Computed mutational analysis of a nanobody against a bacterial MIP18 family-like domain

The surface covered by the binder is a compact patch where helices meet loops. Its loop portion is rich in proline and carries a tyrosine, offering mostly nonpolar surface with exposed backbone. The neighboring helical portion presents a phenylalanine and an isoleucine beside an acidic aspartate and a basic lysine. The target is a MIP18 family-like domain-containing protein from Bacteroidales, and the binder is a nanobody, a single antibody domain with three variable loops (CDR1 to CDR3) on a conserved framework. All structures and changes in binding described here are calculated from models, and no experiment has yet tested them. Residues are numbered sequentially along each chain.

Target sequence: MTQEEKTKIEEKIVDVLKTVYDPEIPVNIYDLGMIYKIDVDDKGNLDMDMTFTAPSCPAADFILEDVRTKVESVEGVKSANINLVFEPAWDQSMMSEEARVELGFE
Starting nanobody sequence: QVQLQESGGGLVQAGGSLRLSCAASGYTDSAYFEGWYRQAPGKEREFVAAILWDGVTFYADSVKGRFTISRDNAKNTVYLQMNSLKPEDTAVYYCAAIVYYEGYEIYWGQGTQVTVSS

In silico complex, binder last:
Amino acid sequence: MTQEEKTKIEEKIVDVLKTVYDPEIPVNIYDLGMIYKIDVDDKGNLDMDMTFTAPSCPAADFILEDVRTKVESVEGVKSANINLVFEPAWDQSMMSEEARVELGFE
Amino acid sequence: QVQLQESGGGLVQAGGSLRLSCAASGYTDSAYFEGWYRQAPGKEREFVAAILWDGVTFYADSVKGRFTISRDNAKNTVYLQMNSLKPEDTAVYYCAAIVYYEGYEIYWGQGTQVTVSS
């Protein structure tokens, strides 16, 4: 597929990630800064790196299953490999300023 | 449109109990989830408890075994039963809901004060 086609698929992936919310910090996981990498190859295979806001996130299984279901539903995604990474460790500076204001951090 | 209204806060002695209510209006479908959050003076807002659309619940470690979140769908109301209260539970408690209304959006209540005296 072309680079333009890959970019459109990546945009749709971002759109669905914005519908996944963390119950602990109730912001969508994309704006929360939990997504470190989105890579779609020429065959539509997604390789994605994501993290959690804490090492022992109680909602981890819920978030992962919701992410997997939603990214696999994107037209043009043939498979999804979701890697859990903890380097760099997540911190509050990774979320958008709009999200910080909404949560009452600033 | 969507409105959340907390009630049930107040002053209570350590070891006591309170029940918070969050009455919702302006949506008829199940929320993606509803939750309780709290903010003590000089601290950031922190997670307390959440209940998903399917009834699965999550709790902060600091409240597990003492607090229970529940939902009464007939009243469109979410509750937080708080038992064995400690002075460190003193905060403004906010309810929130993630609701689909032309996209997923978060809605917050105005907050209710809980003060636990020693």

In the starting model, binder residues Y32 and F33 (CDR1) cover target Y21, with Y32 also reaching F62 and D66 and F33 reaching D22, P23 and P26. Binder L52 and W53 (CDR2) sit on target F62, while F58 covers P23, P58 and A59. From CDR3, I98 and Y104 meet target Y21, and I106 meets P26. Framework residues Y37, F47 and W108 add contacts to the proline loop, and E44 hydrogen bonds to Q92. This design is the first reference; each mutant is compared with the reference current at that point.

1. The mutant F33L, in CDR1, is predicted to bind about as tightly as the reference, which stays unchanged. F33 lies against target Y21, D22, P23 and P26, whereas L33 keeps only P23. The hydrogen bond from the backbone of binder Y104 to target Y21 also disappears. Leucine is still nonpolar, which may be why the exchange is tolerated, although the contacts alone would suggest a loss.

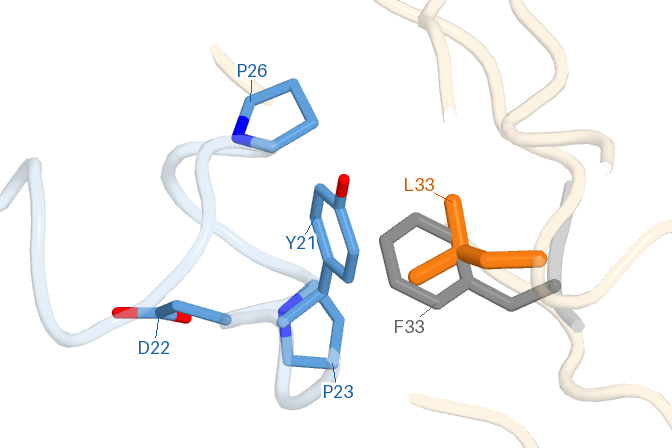
Close-up of F33L, with the old side chain gray, the new one orange and target residues Y21, D22, P23 and P26 blue. The close-ups each come from a single predicted structure, whose polar contacts are dashed; a bond that most other predictions lack is treated as absent in the text.

2. The mutant W53S/I98H/I106R, spanning CDR2 and CDR3, is a far poorer predicted binder, and the reference is kept. In the reference, W53 covers target F62, I98 rests on Y21, and I106 touches P26 and E102. The model gives no reliable placement for the three replacements, so their new contacts cannot be read. All three are more polar than the residues they replace, which probably suits these largely nonpolar contacts badly, but the mutations are not separated here.

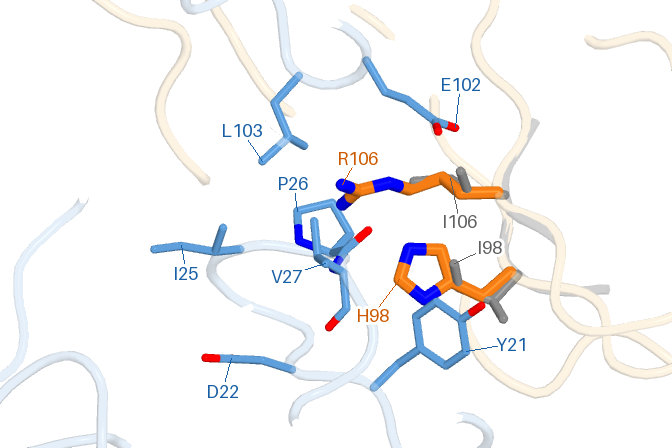
Close-up of I98H and I106R, the variant laid onto the earlier design's pose, with target residues Y21, D22, I25, P26, V27, E102 and L103.

3. For the CDR1 mutation Y32A, the predicted effect is negative, and the reference does not change. Y32 packs against target Y21 and F62 and hydrogen bonds to D66; A32 makes no lasting contact with the target. Binder W53 also loses its hold on F62. The likely reason is simple: alanine has neither the aromatic ring nor the hydroxyl group of tyrosine.

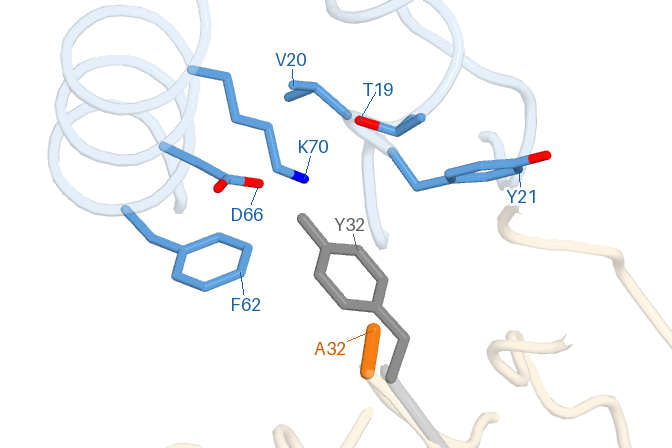
Close-up of Y32A, with target residues T19, V20, Y21, F62, D66 and K70.

4. The mutant Y32K/F33L/Y104F, with two mutations in CDR1 and one in CDR3, is computed to be strongly unfavorable, so the reference remains in place. It replaces the tyrosine that bonds to target D66, the phenylalanine on the proline loop, and a tyrosine that packs on T19 and Y21. None of the new side chains is placed with confidence. F33L alone is nearly neutral in this background, so the damage probably comes from the other mutations or from the combination. Lysine's positive charge could in principle suit D66, but it brings no aromatic ring.

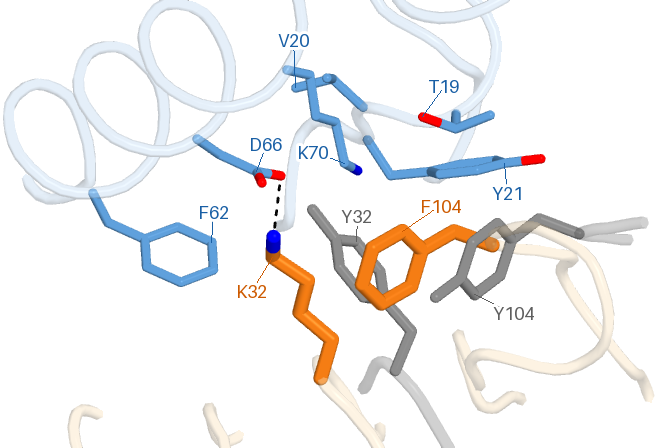
Close-up of Y32K and Y104F, with target residues T19, V20, Y21, F62, D66 and K70.

5. The mutant A50V, in CDR2, is a better predicted binder and becomes the new reference. A50 makes only marginal contact with target P23, while V50 packs firmly against it. The larger nonpolar side chain plausibly fills space beside the proline that alanine leaves open.

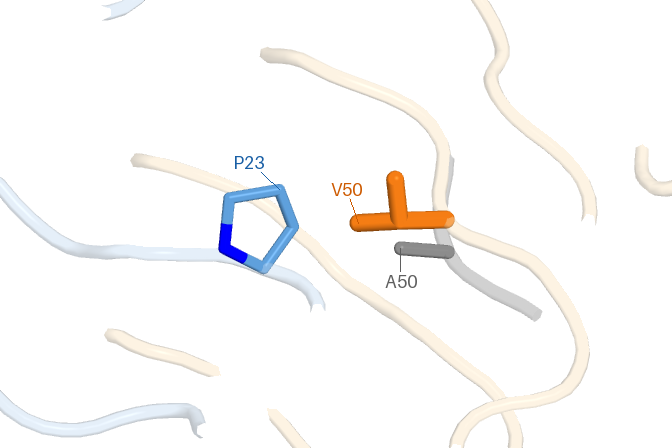
Close-up of A50V, with target residue P23.

6. The mutant L52F, also in CDR2, is predicted to bind much more tightly, and it replaces the reference. L52 touches target F62; F52 covers both F62 and P23. Nearby, binder D54 gains contact with F62, and Y32 exchanges its packing on F62 for packing on V20 and D66 while keeping its hydrogen bond to D66. The bond from binder E44 to target Q92 is lost, evidently without outweighing the gain. A broad aromatic side chain appears well suited to a surface made of phenylalanine and proline.

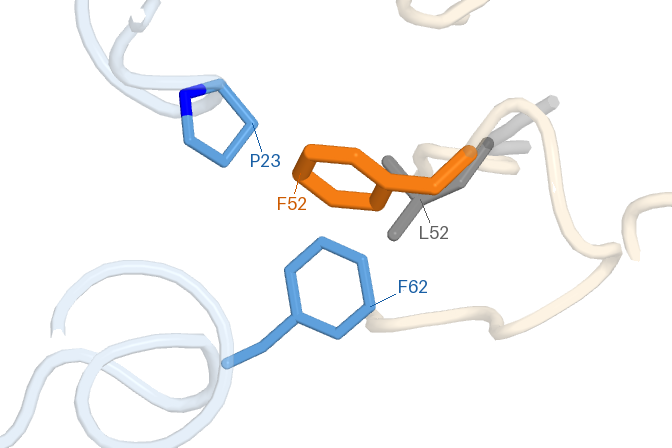
Close-up of L52F, with target residues P23 and F62.

7. The mutant Y32L/D54E/F58W, covering CDR1 and CDR2, is a far poorer predicted binder, and the reference stands. L32 retains target Y21 but gives up V20 and D66, including the hydrogen bond. E54 loses the contact that D54 makes with F62, and W58 keeps P58 and A59 but not F62. The bond between binder E44 and target Q92 returns, without rescuing the mutant. Leucine cannot hydrogen bond through its side chain, which may contribute, but the three mutations cannot be ranked.

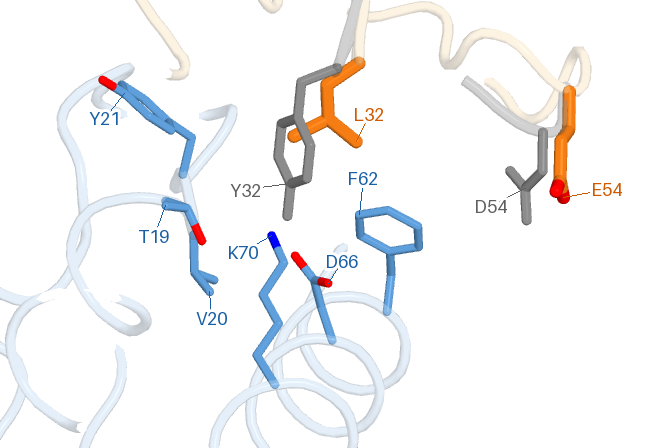
Close-up of Y32L and D54E, with target residues T19, V20, Y21, F62, D66 and K70.

8. With Y32K as the only mutation, the predicted effect is strongly negative, and the reference is retained. Y32 packs on target V20, Y21 and D66 and hydrogen bonds to D66. K32 has no trustworthy position in the model. Opposite charge to D66 is therefore not enough in the prediction, perhaps because lysine lacks the aromatic surface that tyrosine lays on its neighbors.

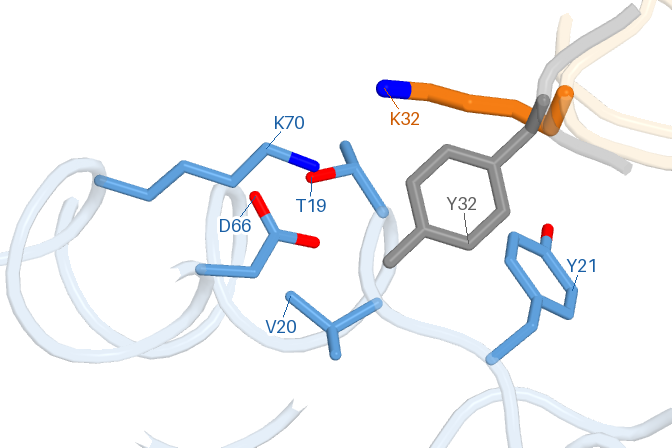
Close-up of Y32K, with target residues T19, V20, Y21, D66 and K70.

9. The CDR2 mutant F52L/V56G/F58Y is computed to be highly unfavorable and is not carried forward. L52 keeps target F62 but loses P23; G56 loses the contact V56 makes with F62; Y58 keeps P58 and A59 but also loses F62. Binder Y32 and D54 give up packing on D66 and F62, respectively. Reduced nonpolar cover over F62 is a reasonable common thread, though the share of each mutation is unknown.

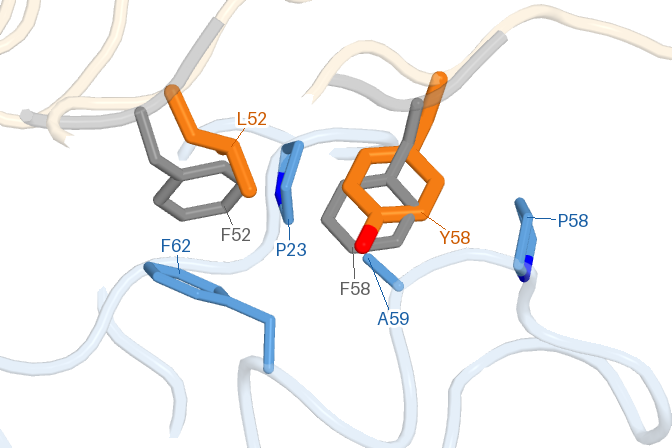
Close-up of F52L and F58Y, with target residues P23, P58, A59 and F62.

10. The mutant F33Y/V56N/I106T, with one mutation in each CDR, is a better predicted binder and becomes the reference. Y33 keeps the contacts of F33 with target Y21, D22, P23 and P26 and adds a side-chain hydrogen bond to the backbone of D22. N56 still packs on F62. T106 still packs on P26 and gains a side-chain hydrogen bond to its backbone. Binder F52 also reaches I63. The new polar groups probably help by bonding to exposed backbone without giving up packing, but the gain belongs to the set, not to any one mutation.

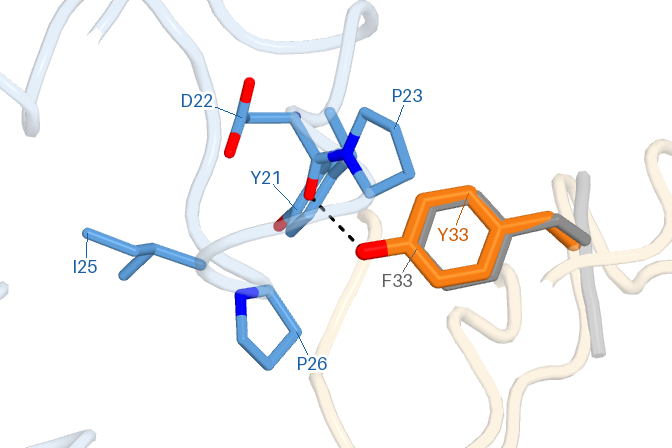
Close-up of F33Y, with target residues Y21, D22, P23, I25 and P26.

11. The mutant I98M, in CDR3, is predicted to bind far more weakly, leaving the reference as it is. I98 packs on target Y21; M98 finds no stable contact, and the whole binding pose shifts. Binder Y32 loses V20, Y37 loses P26 and F52 loses I63. Methionine is also nonpolar, so polarity does not account for the result; its longer, more flexible side chain may fit less well.

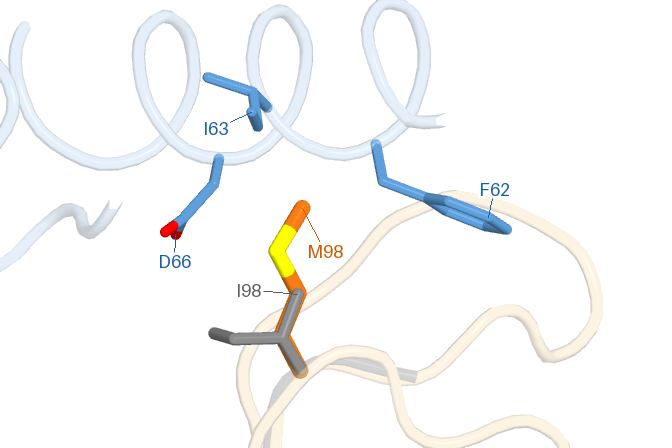
Close-up of I98M, the old binder laid onto the new pose, with target residues F62, I63 and D66.

12. The mutant Y33K/D54G/I98W, again touching all three CDRs, is a far poorer predicted binder, and the reference is unchanged. Y33 contributes packing on the proline loop and the bond to the D22 backbone, D54 packs on target F62, and I98 packs on Y21. No replacement is confidently placed. A charged lysine in a largely nonpolar setting is one plausible problem, but the mutations are not tested separately.

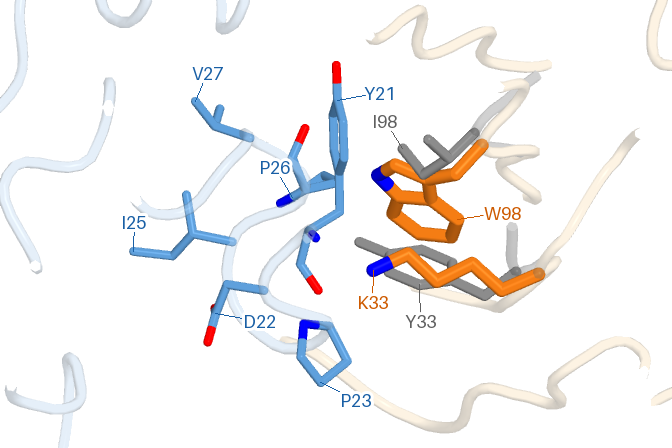
Close-up of Y33K and I98W, the variant laid onto the earlier design's pose, with target residues Y21, D22, P23, I25, P26 and V27.

13. The CDR1 mutation Y32M is computed to be strongly unfavorable, and the reference holds. It removes the side chain that packs on target V20, Y21 and D66 and hydrogen bonds to D66, and the model offers no dependable position for M32. Methionine is nonpolar but neither aromatic nor able to replace the tyrosine hydroxyl, a likely reason for the loss.

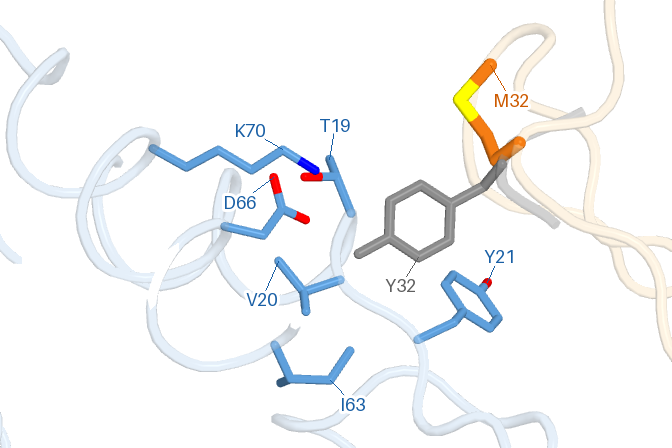
Close-up of Y32M, the variant laid onto the earlier design's pose, with target residues T19, V20, Y21, I63, D66 and K70.

14. The mutant Y104D, in CDR3, is predicted to be about equal to the reference, which is not replaced. Y104 packs on target T19 and Y21 and hydrogen bonds to Y21 through its own backbone; D104 makes no stable contact. Meanwhile, binder Y100 moves into contact with T19 and hydrogen bonds to its backbone. This new contact may offset the loss.

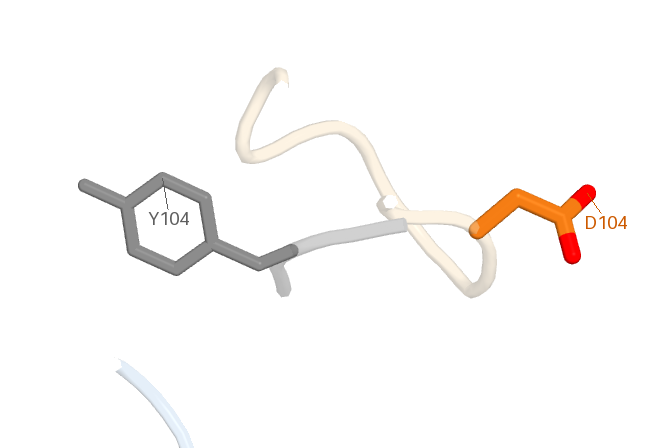
Close-up of Y104D, the old binder laid onto the new pose, with no target residue close enough to be drawn.

15. For V50D, in CDR2, the predicted effect is strongly negative, and the reference stays in place. V50 packs on target P23, whereas D50 cannot be positioned reliably. A negative charge is probably a poor substitute for a nonpolar side chain against proline.

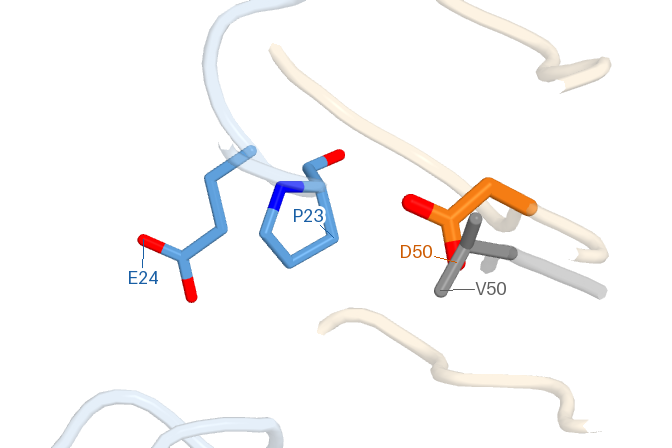
Close-up of V50D, with target residues P23 and E24.

16. The mutant Y33L, in CDR1, is a poorer predicted binder, so the reference persists. L33 keeps target P23 but loses Y21, D22 and P26, together with the hydrogen bond to the D22 backbone. Binder Y32 loses packing on D66 and F52 loses I63, while I98 gains P26. Leucine offers neither tyrosine's ring nor its hydroxyl, which plausibly explains the cost.

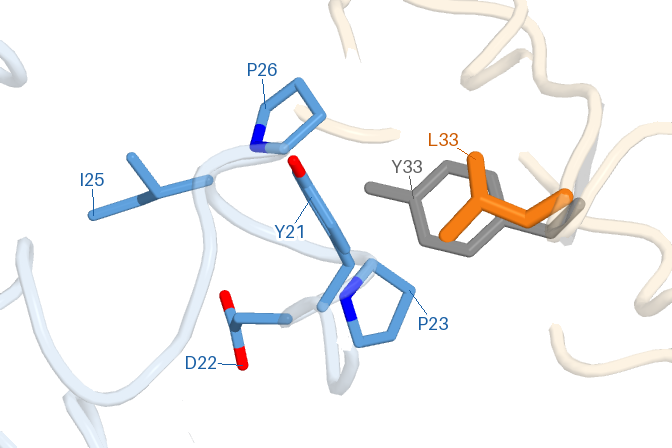
Close-up of Y33L, with target residues Y21, D22, P23, I25 and P26.

17. The mutant F52L, in CDR2, is predicted to bind far more weakly and is set aside. F52 spans target P23, F62 and I63; L52 retains only F62. Binder Y32 loses packing on V20 and D66, and D54 loses F62. Binder E44 gains a hydrogen bond to Q92 and packing on F105, but these do not compensate in the prediction. The smaller, nonaromatic side chain probably covers too little of this surface.

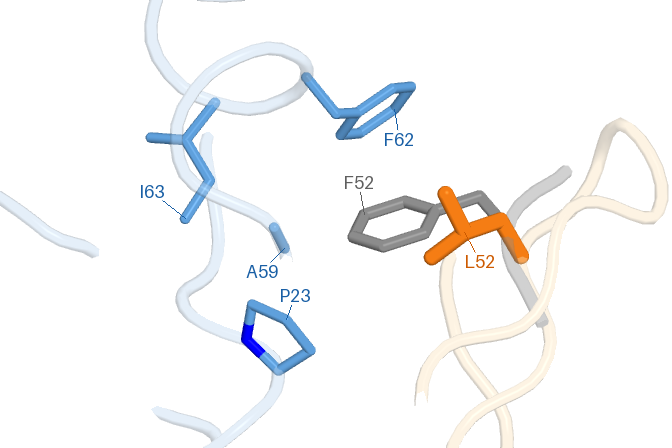
Close-up of F52L, with target residues P23, A59, F62 and I63.

18. The mutant F52Y/F58I/Y104L, in CDR2 and CDR3, is computed to be far less favorable than the reference, which is retained. Y52 keeps target F62 but loses P23 and I63. I58 keeps P58 and A59 but loses F62, as does binder D54. L104 preserves the contacts of Y104 with T19 and Y21, including the backbone hydrogen bond. Lost aromatic cover at position 58 and added polarity at position 52 may both matter, but their effects are not separated.

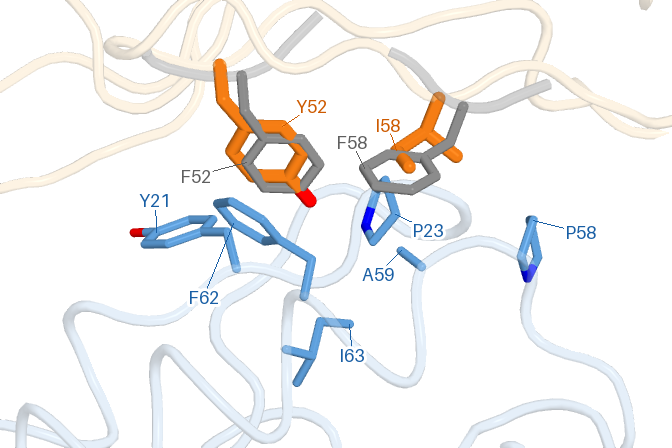
Close-up of F52Y and F58I, with target residues Y21, P23, P58, A59, F62 and I63.

The best design overall is the reference carrying F33Y, A50V, L52F, V56N and I106T, and it is a far better predicted binder than the starting nanobody.

Final nanobody sequence: QVQLQESGGGLVQAGGSLRLSCAASGYTDSAYYEGWYRQAPGKEREFVAVIFWDGNTFYADSVKGRFTISRDNAKNTVYLQMNSLKPEDTAVYYCAAIVYYEGYETYWGQGTQVTVSS

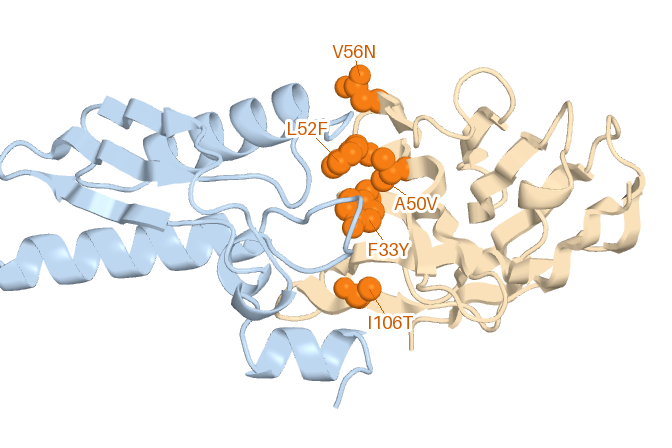
The whole final complex, with the target pale blue, the binder pale orange and the side chains that differ from the start shown as orange spheres.

What this target wants from a binder

The predictions favor a broad nonpolar and aromatic face with a few well-placed polar groups. Position 52 shows this most clearly: phenylalanine covers target P23 and F62, and returning to leucine is costly even as a single mutation. Position 50 favors a modest nonpolar side chain against P23, with valine better than alanine and aspartate strongly disfavored.

Position 32 favors tyrosine, which combines aromatic packing with a hydrogen bond to D66. Alanine, lysine and methionine all fail there as single mutations; leucine appears only in a losing combination. Position 33 favors an aromatic side chain that can also bond to the D22 backbone. Leucine is nearly neutral in place of the original phenylalanine but worse in place of tyrosine.

Position 98 favors isoleucine over methionine against Y21, while histidine and tryptophan appear only in losing combinations. Phenylalanine at position 58 is worth keeping, though its replacements are never tested alone. Asparagine at 56 and threonine at 106 are compatible with improvement, but their separate contributions are unknown. Position 104 looks more forgiving, since aspartate is nearly neutral there.

The main things to avoid are charge against P23, loss of aromatic cover over F62, and replacing Y32 for the sake of charge or greasiness alone. Polar groups look most useful where they reach the target's backbone while packing is preserved.